Engineer: The target is a PAS domain-containing protein from unclassified Rhodospirillales, possibly just one domain of it: MPMLDYWNRIRGDAFAPRWEDFNIIDLPAHIRGGMVVLDYDRAKKDFRVRFWGVDLWDMFGADLTGKWISIVKDTGMMDRFRKHGVKMLETKQVQKVLHRGETSTGETETYPVLRLPISDDGVNVTKIITVRNAKQLGRRW

The starting binder is a nanobody, numbered sequentially along its chain: QVQLVESGGGLVQAGGSLRLSCAASGFTSRIYLMAWYRQAPGKEREWVAAIIIFDGDTKYADSVKGRFTISRDNAKNTVYLQMNSLKPEDTAVYYCYVLAKRDYWGQGTQVTVSA

Predicted starting complex, target first:
Amino acid sequence: MPMLDYWNRIRGDAFAPRWEDFNIIDLPAHIRGGMVVLDYDRAKKDFRVRFWGVDLWDMFGADLTGKWISIVKDTGMMDRFRKHGVKMLETKQVQKVLHRGETSTGETETYPVLRLPISDDGVNVTKIITVRNAKQLGRRW
Amino acid sequence: QVQLVESGGGLVQAGGSLRLSCAASGFTSRIYLMAWYRQAPGKEREWVAAIIIFDGDTKYADSVKGRFTISRDNAKNTVYLQMNSLKPEDTAVYYCYVLAKRDYWGQGTQVTVSA
């Protein structure tokens, strides 16, 4: 997994890399296209979209950059971001899961999702990166 | 018609300063970040500095930290690279880069630092 290999390389021995060391422009376009970066705000106990991959614009129908996930209409995707995000804050562990979900055409698909922590202070998860193949999700296989 | 217009390159003595600018126009979608890369003769192109448009967060390569500053004009889609305390090893073609729906590259501007 190129994304996991990159993430492991930049973190070294730390449980997660710093945002300062993570450069989204170093990633292949097909990875960036399906990528979401969430900032965690401890005061609000909520996540804000820092980066919303361009392939997800077609799938979701919008660019959610800058939006708080709590204010986006309740959907399966936002519920998964919240649920898995809270779990990541607690466990600080990489999540590699097969998710079963509905595509933009209403078909049900099983697809891999990779979630990776970022820690700006070396102690707390401060951002979460989610990677999926958005073109596969926006298009029936 | 996306256009990236770079300017500000030139010849300068070591210890001097230059300010590069890149005016971006023709974008119909969100710009996520703007950045500068450089390429010296016979070397690979390397990342120098970036600014994330969403919140103005800046990132720098170790070789330029403390000497170079990236900034953005909020009223225009223009990014600047202020280069201070220039060294001969900073000699390169400097490229503007924009990440939006696609990767966009400028034509490059030559910076030459004489000893």
């Amino acid at each position: 997994m190129p994304m996991l290999d990159y993430w492991n390389r930049i973190r070294g021995d730390a449980f997660a890399p710093r945002w300062e060391d993570f450069n989204i422009i170093d990633l292949p376009a097909h990875i960036r296209g399906g990528m979401v970066v969430l900032d965690y705000d401890r005061a609000k106990k909520d996540f804000r979209v820092r980066f919303w991959g361009v392939d997800l614009w077609d799938m979701f129908g919008a660019d959610l950059t800058g939006k708080w996930i709590s204010i986006v209409k309740d959907t399966g995707m936002m519920d998964r971001f919240r649920k898995h995000g809270v779990k990541m804050l607690e466990t600080k562990q990489v999540q590699k899961v097969l998710h079963r979900g509905e595509t933009s055409t209403g078909e049900t698909e099983t697809y891999p999702v990779l979630r990776l922590p970022i820690s700006d202070d070396g102690v707390n998860v401060t951002k979460i990166i989610t990677v999926r193949n958005a073109k596969q999700l926006g298009r029936r296989w | 018609q996306v256009q990236l217009v770079e300017s500000g390159g030139g010849l300068v003595q070591a210890g001097g300063s230059l300010r590069l600018s890149c005016a971006a126009s023709g974008f119909t979608s969100r710009i996520y970040l703007m950045a500068w890369y450089r390429q010296a003769p016979g070397k690979e192109r390397e990342w120098v500095a970036a600014i994330i448009i969403f919140d103005g967060d800046t990132k720098y390569a170790d070789s330029v930290k403390g000497r170079f500053t990236i900034s953005r004009d909020n009223a225009k889609n223009t990014v600047y690279l202020q280069m201070n305390s220039l060294k001969p090893e900073d000699t390169a073609v400097y490229y503007c880069y924009v990440l939006a729906k696609r990767d966009y590259w400028g034509q490059g501007t030559q910076v030459t630092v004489s000893a």

What does the site look like?

Analyst: The target offers hydrophobic I24, I25, V54 and W57 in helices, F51 and W52 in a strand, and charged residues including R32, R48, R50 and D63. Binder Y32 lies against target F51, V54 and W57, while binder L33, Y37, W47 and Y97 gather around target I25. The structures, and every verdict on whether binding rises, falls or holds, are computed rather than measured.

Engineer: Binder L99, in CDR3, rests against target R32. State how L99Y alters the interaction.

Analyst: The predicted interaction is essentially unaltered, so the starting design remains the incumbent, our best so far. Tyrosine keeps target R32 and reaches target V54, which binder K101 releases. There seems to be room for a ring, but little profit in it.

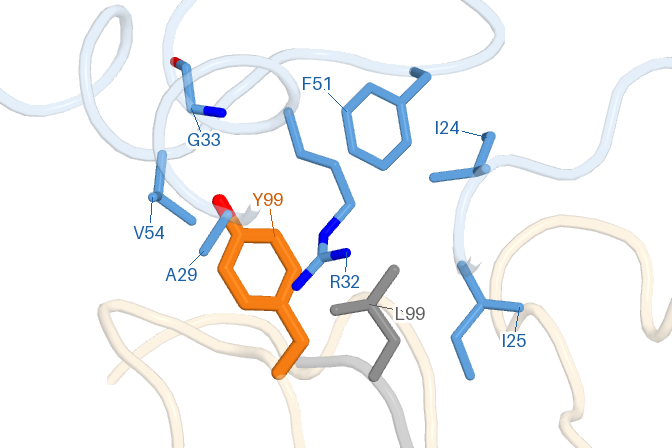
L99Y near target I25, R32 and V54, with the old side chain gray, the new one orange and target residues blue. Only one of the repeated predictions is pictured each time, with dashes for its possible hydrogen bonds; a bond that most other predictions lack is treated as absent in the text.

Engineer: In CDR1, binder R30 forms a salt bridge with target D63 and touches T65. In CDR2, binder D55 pairs with target R50. Tell me if R30H with D55W compromises binding.

Analyst: No, predicted binding is about the same, and the incumbent stays. Histidine contacts target W57. Tryptophan lies against target R48, R50 and G66 and hydrogen-bonds to the R50 backbone, while binder D57 takes up a salt bridge with R50. New contacts may offset the lost pairs, but the replacements cannot be judged separately.

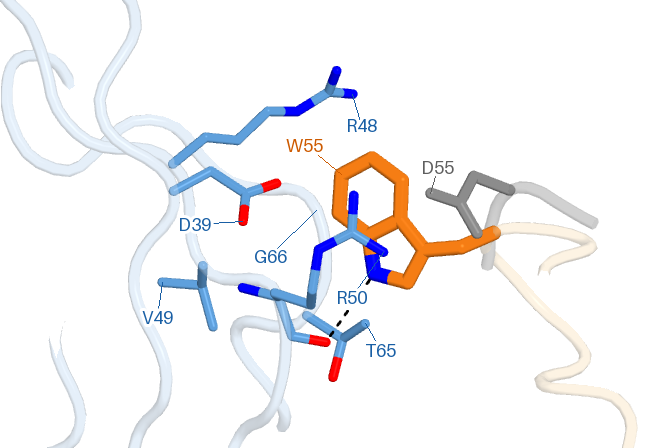
D55W beside target R48, R50 and G66.

Engineer: Binder Y97, in CDR3, leans on target I25. Does Y97V do anything to binding at all?

Analyst: Yes, it greatly strengthens predicted binding, and this variant becomes the incumbent. Valine still touches target I25. Binder Y37 gains a hydrogen bond to target D26 and binder Y32 reaches target T65, although binder W47 leaves I25 and binder K65 nears the like-charged target R18. The smaller side chain probably lets this face settle more comfortably.

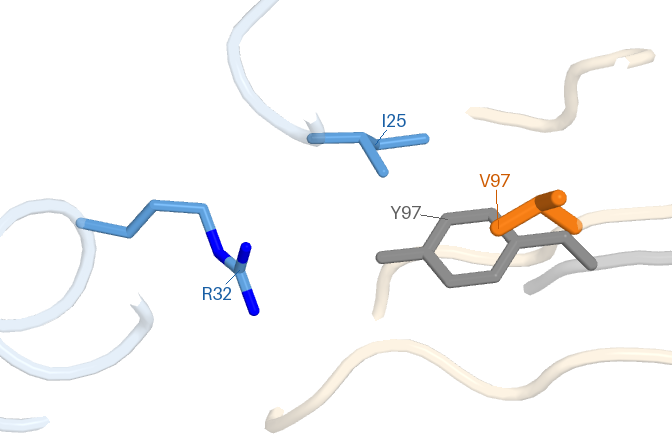
Y97V with target I25 and R32.

Engineer: Binder A35, in CDR1, only grazes target I25. Is binding worse or better with A35V?

Analyst: Worse, by prediction. Valine does meet target I25, as do binder W47 and A50, but binder Y37 loses both I25 and its hydrogen bond to target D26, which now bonds with W47. The added bulk seems to rearrange a cluster that already fits.

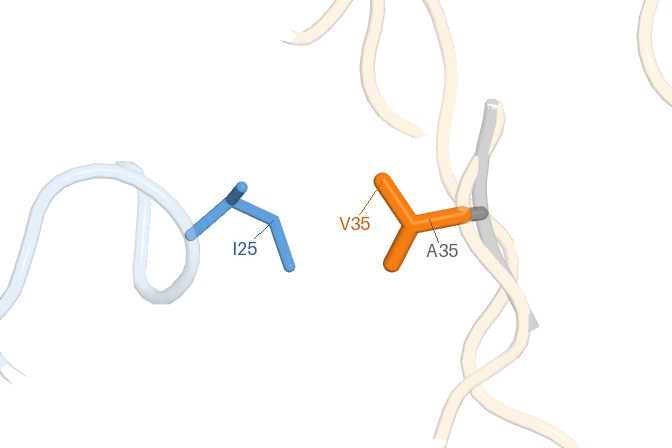
A35V near target I25, with the old binder laid onto the new pose.

Engineer: Back to binder D55 and its salt bridge with target R50. State how D55P alters the interaction.

Analyst: The modelled interaction is diminished. Proline touches target R50 but cannot pair with its charge, and binder Y32 loses target T65. The missing salt bridge is a plausible cause, and proline may also constrain the loop.

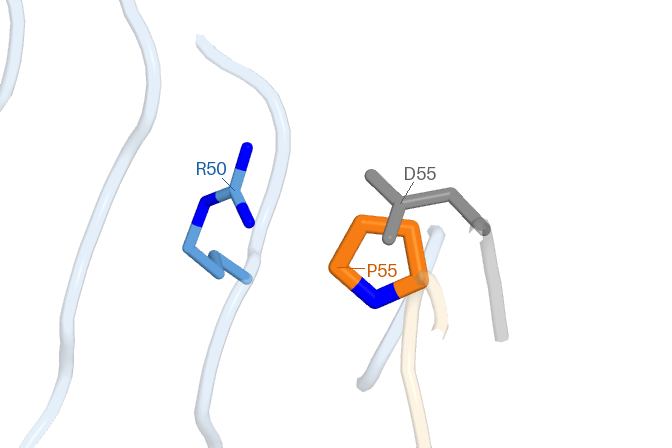
D55P next to target R50.

Engineer: Binder D103, in CDR3, makes a salt bridge with target R32. Tell me if D103Y compromises binding.

Analyst: Yes, predicted binding is severely compromised. The variant has no reliable placement on the target, so there are no new contacts to read. The ring may be hard to accommodate, though this result alone cannot separate added bulk from lost charge.

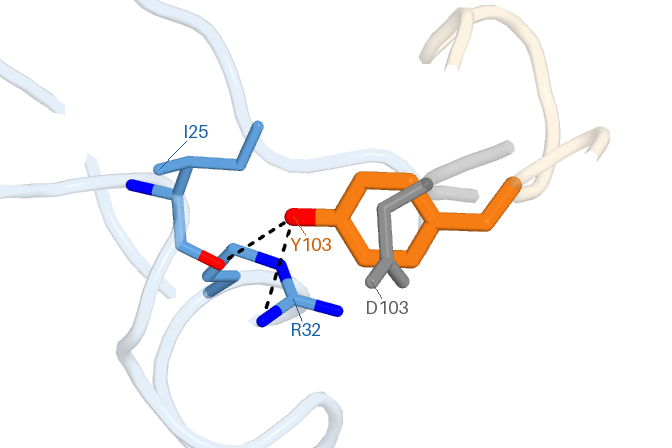
D103Y with target I25 and R32.

Engineer: In the incumbent, binder L99 sits against target I24, I25 and F51. Does L99D do anything to binding?

Analyst: Yes, it is predicted to weaken it sharply, and no trustworthy arrangement of the complex emerges. Aspartate among those hydrophobic side chains would probably give up water with little in return, even with target R32 nearby.

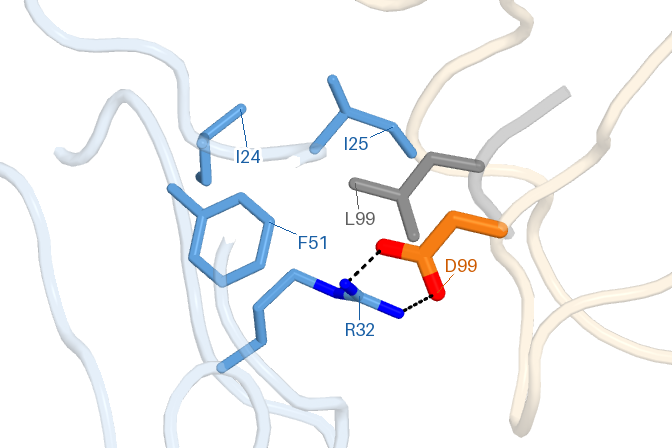
L99D among target I24, I25, R32 and F51.

Engineer: Binder D55 still pairs with target R50. Is binding worse or better with D55K?

Analyst: Far worse, in the predictions. Lysine brings positive charge close to target R48 and R50, likely turning attraction into repulsion. The disturbance also spreads, with binder Y37 losing its hydrogen bond to target D26.

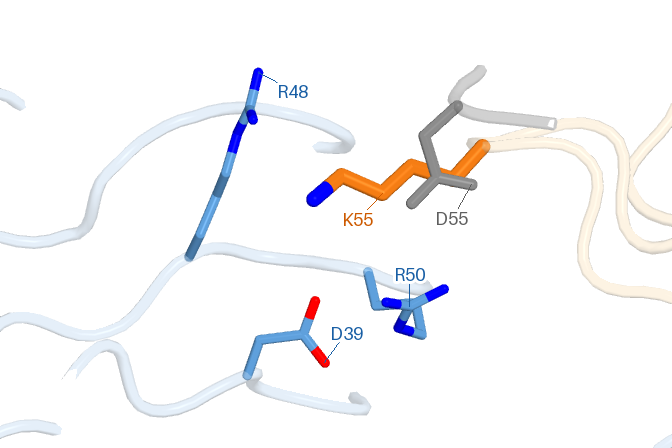
D55K near target R48 and R50.

Engineer: Binder F54, in CDR2, contacts target R48, R50 and T65 in the incumbent. State how F54L alters the interaction.

Analyst: The computed interaction is enhanced, and F54L is carried forward. Leucine touches target G66 in place of those residues. A smaller, flexible side chain may sit more easily here, but the contacts do not really explain the gain.

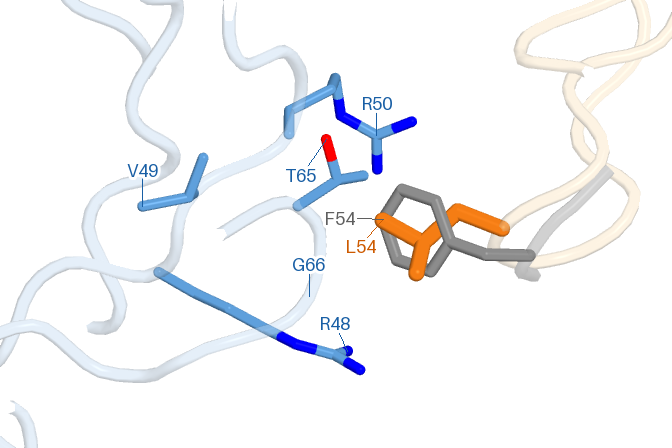
F54L with target R48, R50, T65 and G66.

Engineer: In CDR1, binder Y32 contacts target F51, W57 and T65, and hydrogen-bonds to W57 and the W52 backbone. Binder L33 touches target I25. Tell me if Y32T with L33R compromises binding.

Analyst: Yes, a large loss is predicted, with no dependable binding geometry. Threonine is presumably too short to do the tyrosine's work, and arginine brings charge to a hydrophobic spot. Either or both could be responsible.

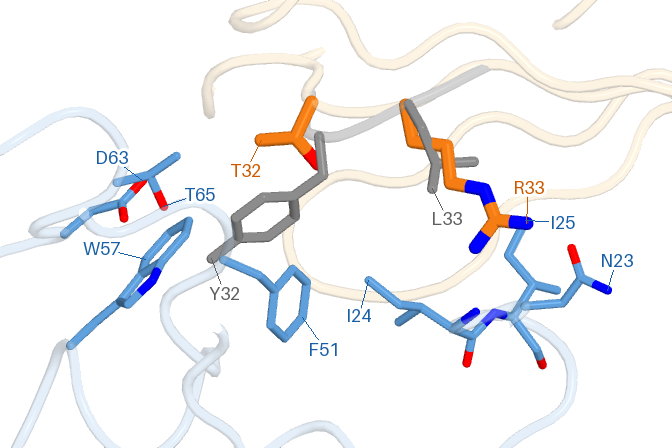
Y32T and L33R near target I25, F51 and W57, with the variant laid onto the earlier design's pose.

Engineer: Binder A35 still just brushes target I25. Now that the incumbent carries L54, does A35V do anything to binding?

Analyst: Yes, it weakens predicted binding greatly, and this time the complex cannot be placed with confidence. The same replacement fares poorly in both backgrounds, which suggests that the light contact leaves little space to fill.

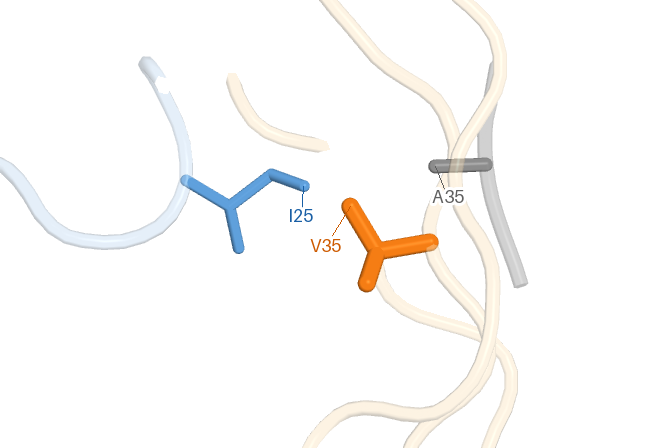
A35V beside target I25.

Engineer: In CDR2, binder I52 makes only glancing contact with target W19 and R50, and binder I53 has no consistent partner. Is binding worse or better with I52D and I53T together?

Analyst: Better, as modelled, and both join the incumbent. Binder D52 forms a salt bridge with target R50, while T53 still lacks a steady contact. Binder D55 adds a salt bridge to target R48, and binder L54 now lies against both arginines. Charge complementarity is a likely reason, but neither replacement is tested alone.

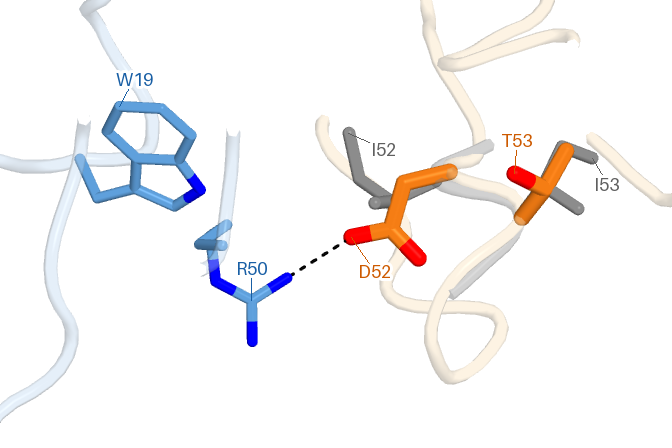
I52D and I53T with target W19 and R50.

Engineer: Binder D103 retains its salt bridge to target R32. State how D103S alters the interaction.

Analyst: It leaves the predicted interaction about the same, and the incumbent keeps aspartate. Serine hardly reaches target R32, and binder D55 loses its pairing with target R48. The R32 salt bridge therefore looks dispensable, which points to bulk as the likelier problem with tyrosine.

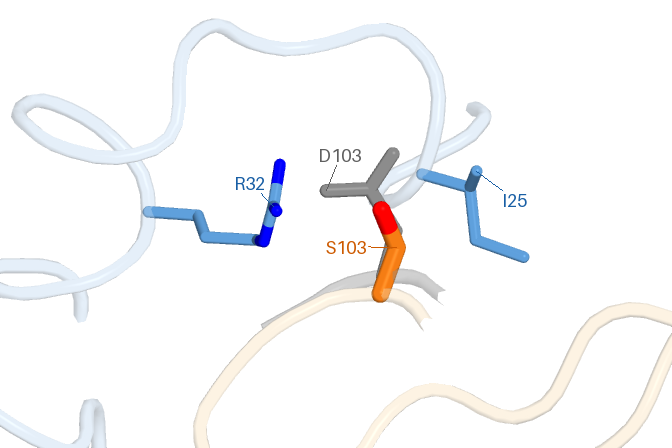
D103S near target I25 and R32.

Engineer: Binder D55 in the incumbent pairs with both target R48 and R50. Tell me if D55Y compromises binding.

Analyst: Yes, binding is expected to suffer. Tyrosine hydrogen-bonds to target R48 and rests on R50, but the salt bridges go, and binder L54 loses R48. Those neutral contacts seem an incomplete substitute for the charge. Tryptophan is tolerated here, but alongside R30H and with binder D57 pairing with R50.

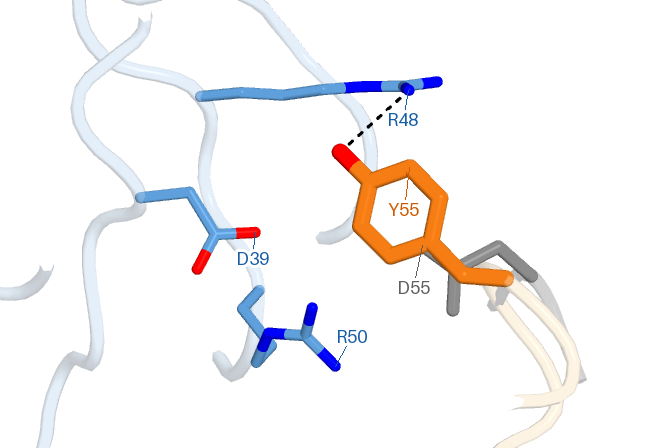
D55Y with target R48 and R50.

Engineer: Binder L99 now touches target I24, I25 and R32. Does L99P do anything to binding?

Analyst: Yes, it weakens computed binding considerably. Proline keeps target I25 and R32 but loses I24. Binder K101 leaves target W57, and binder Y37 loses its hydrogen bond to target D26. Proline probably lacks the reach of leucine or tyrosine and may distort CDR3.

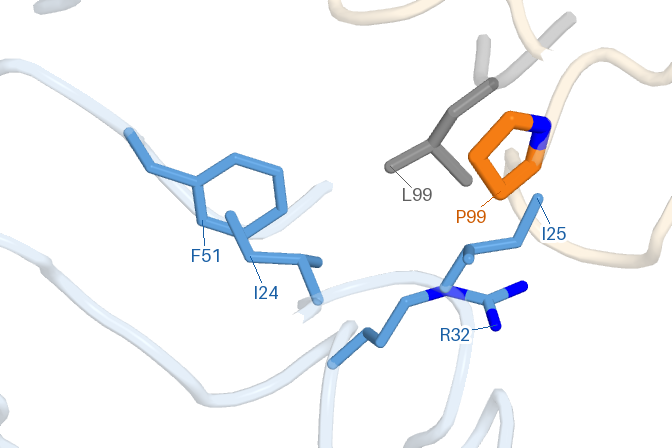
L99P among target I24, I25 and R32.

Engineer: Binder L54 lies against target R48 and R50. Is binding worse or better with L54I?

Analyst: Far worse, by prediction. Isoleucine touches target T65 instead of the arginines, and binder D55 loses its salt bridge to R48. Leucine and isoleucine are isomers, so shape is the likely issue: branching next to the backbone, absent in leucine and phenylalanine, may suit this loop poorly.

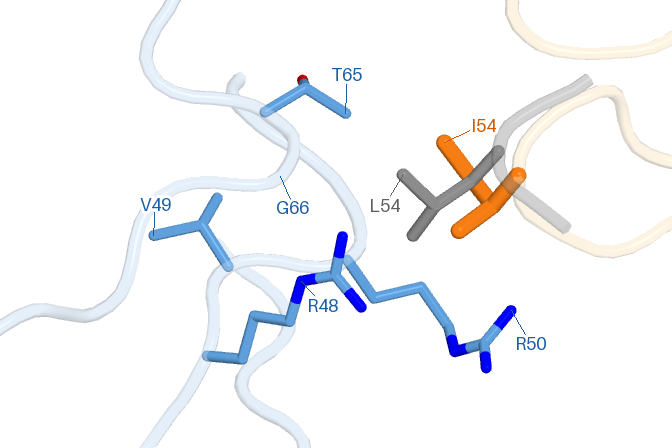
L54I with target R48, R50 and T65.

Engineer: Which design comes out best overall?

Analyst: The incumbent with I52D, I53T, F54L and Y97V. Its interface is modelled with confidence, and it is predicted to bind far better than the start. Its sequence is: QVQLVESGGGLVQAGGSLRLSCAASGFTSRIYLMAWYRQAPGKEREWVAAIDTLDGDTKYADSVKGRFTISRDNAKNTVYLQMNSLKPEDTAVYYCVVLAKRDYWGQGTQVTVSA

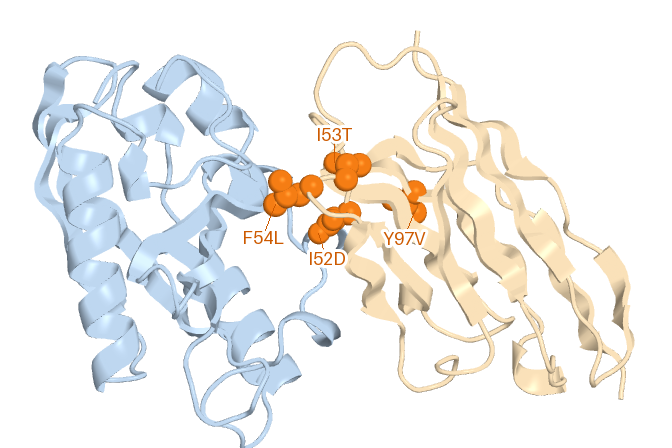
The whole final complex, with the target pale blue, the binder pale orange and side chains that differ from the start as orange spheres.

Engineer: What does this target want from a binder?

Analyst: The predictions favor a close hydrophobic fit around target I24 and I25. Binder L33, Y37, V97 and L99 supply it, with Y37 also hydrogen-bonding to target D26. Valine does much better than tyrosine at binder position 97, alanine beats valine at 35, and 99 takes leucine or, in the starting background, tyrosine.

Against target F51, W52 and W57, they favor retaining binder Y32 with its ring and hydrogen bonds, though it is only ever replaced together with L33. Facing target R48 and R50, they favor an acidic CDR2, with D52 accompanied by T53, aspartate at 55 and leucine at 54. Binder position 103 accepts a small polar residue, charged or not.

On the binder, the predictions argue against lysine, proline or tyrosine at 55, isoleucine at 54, aspartate or proline at 99, tyrosine at 103, and the Y32T and L33R pair. Above all, they discourage crowding target I25 or bringing positive charge toward target R48 and R50.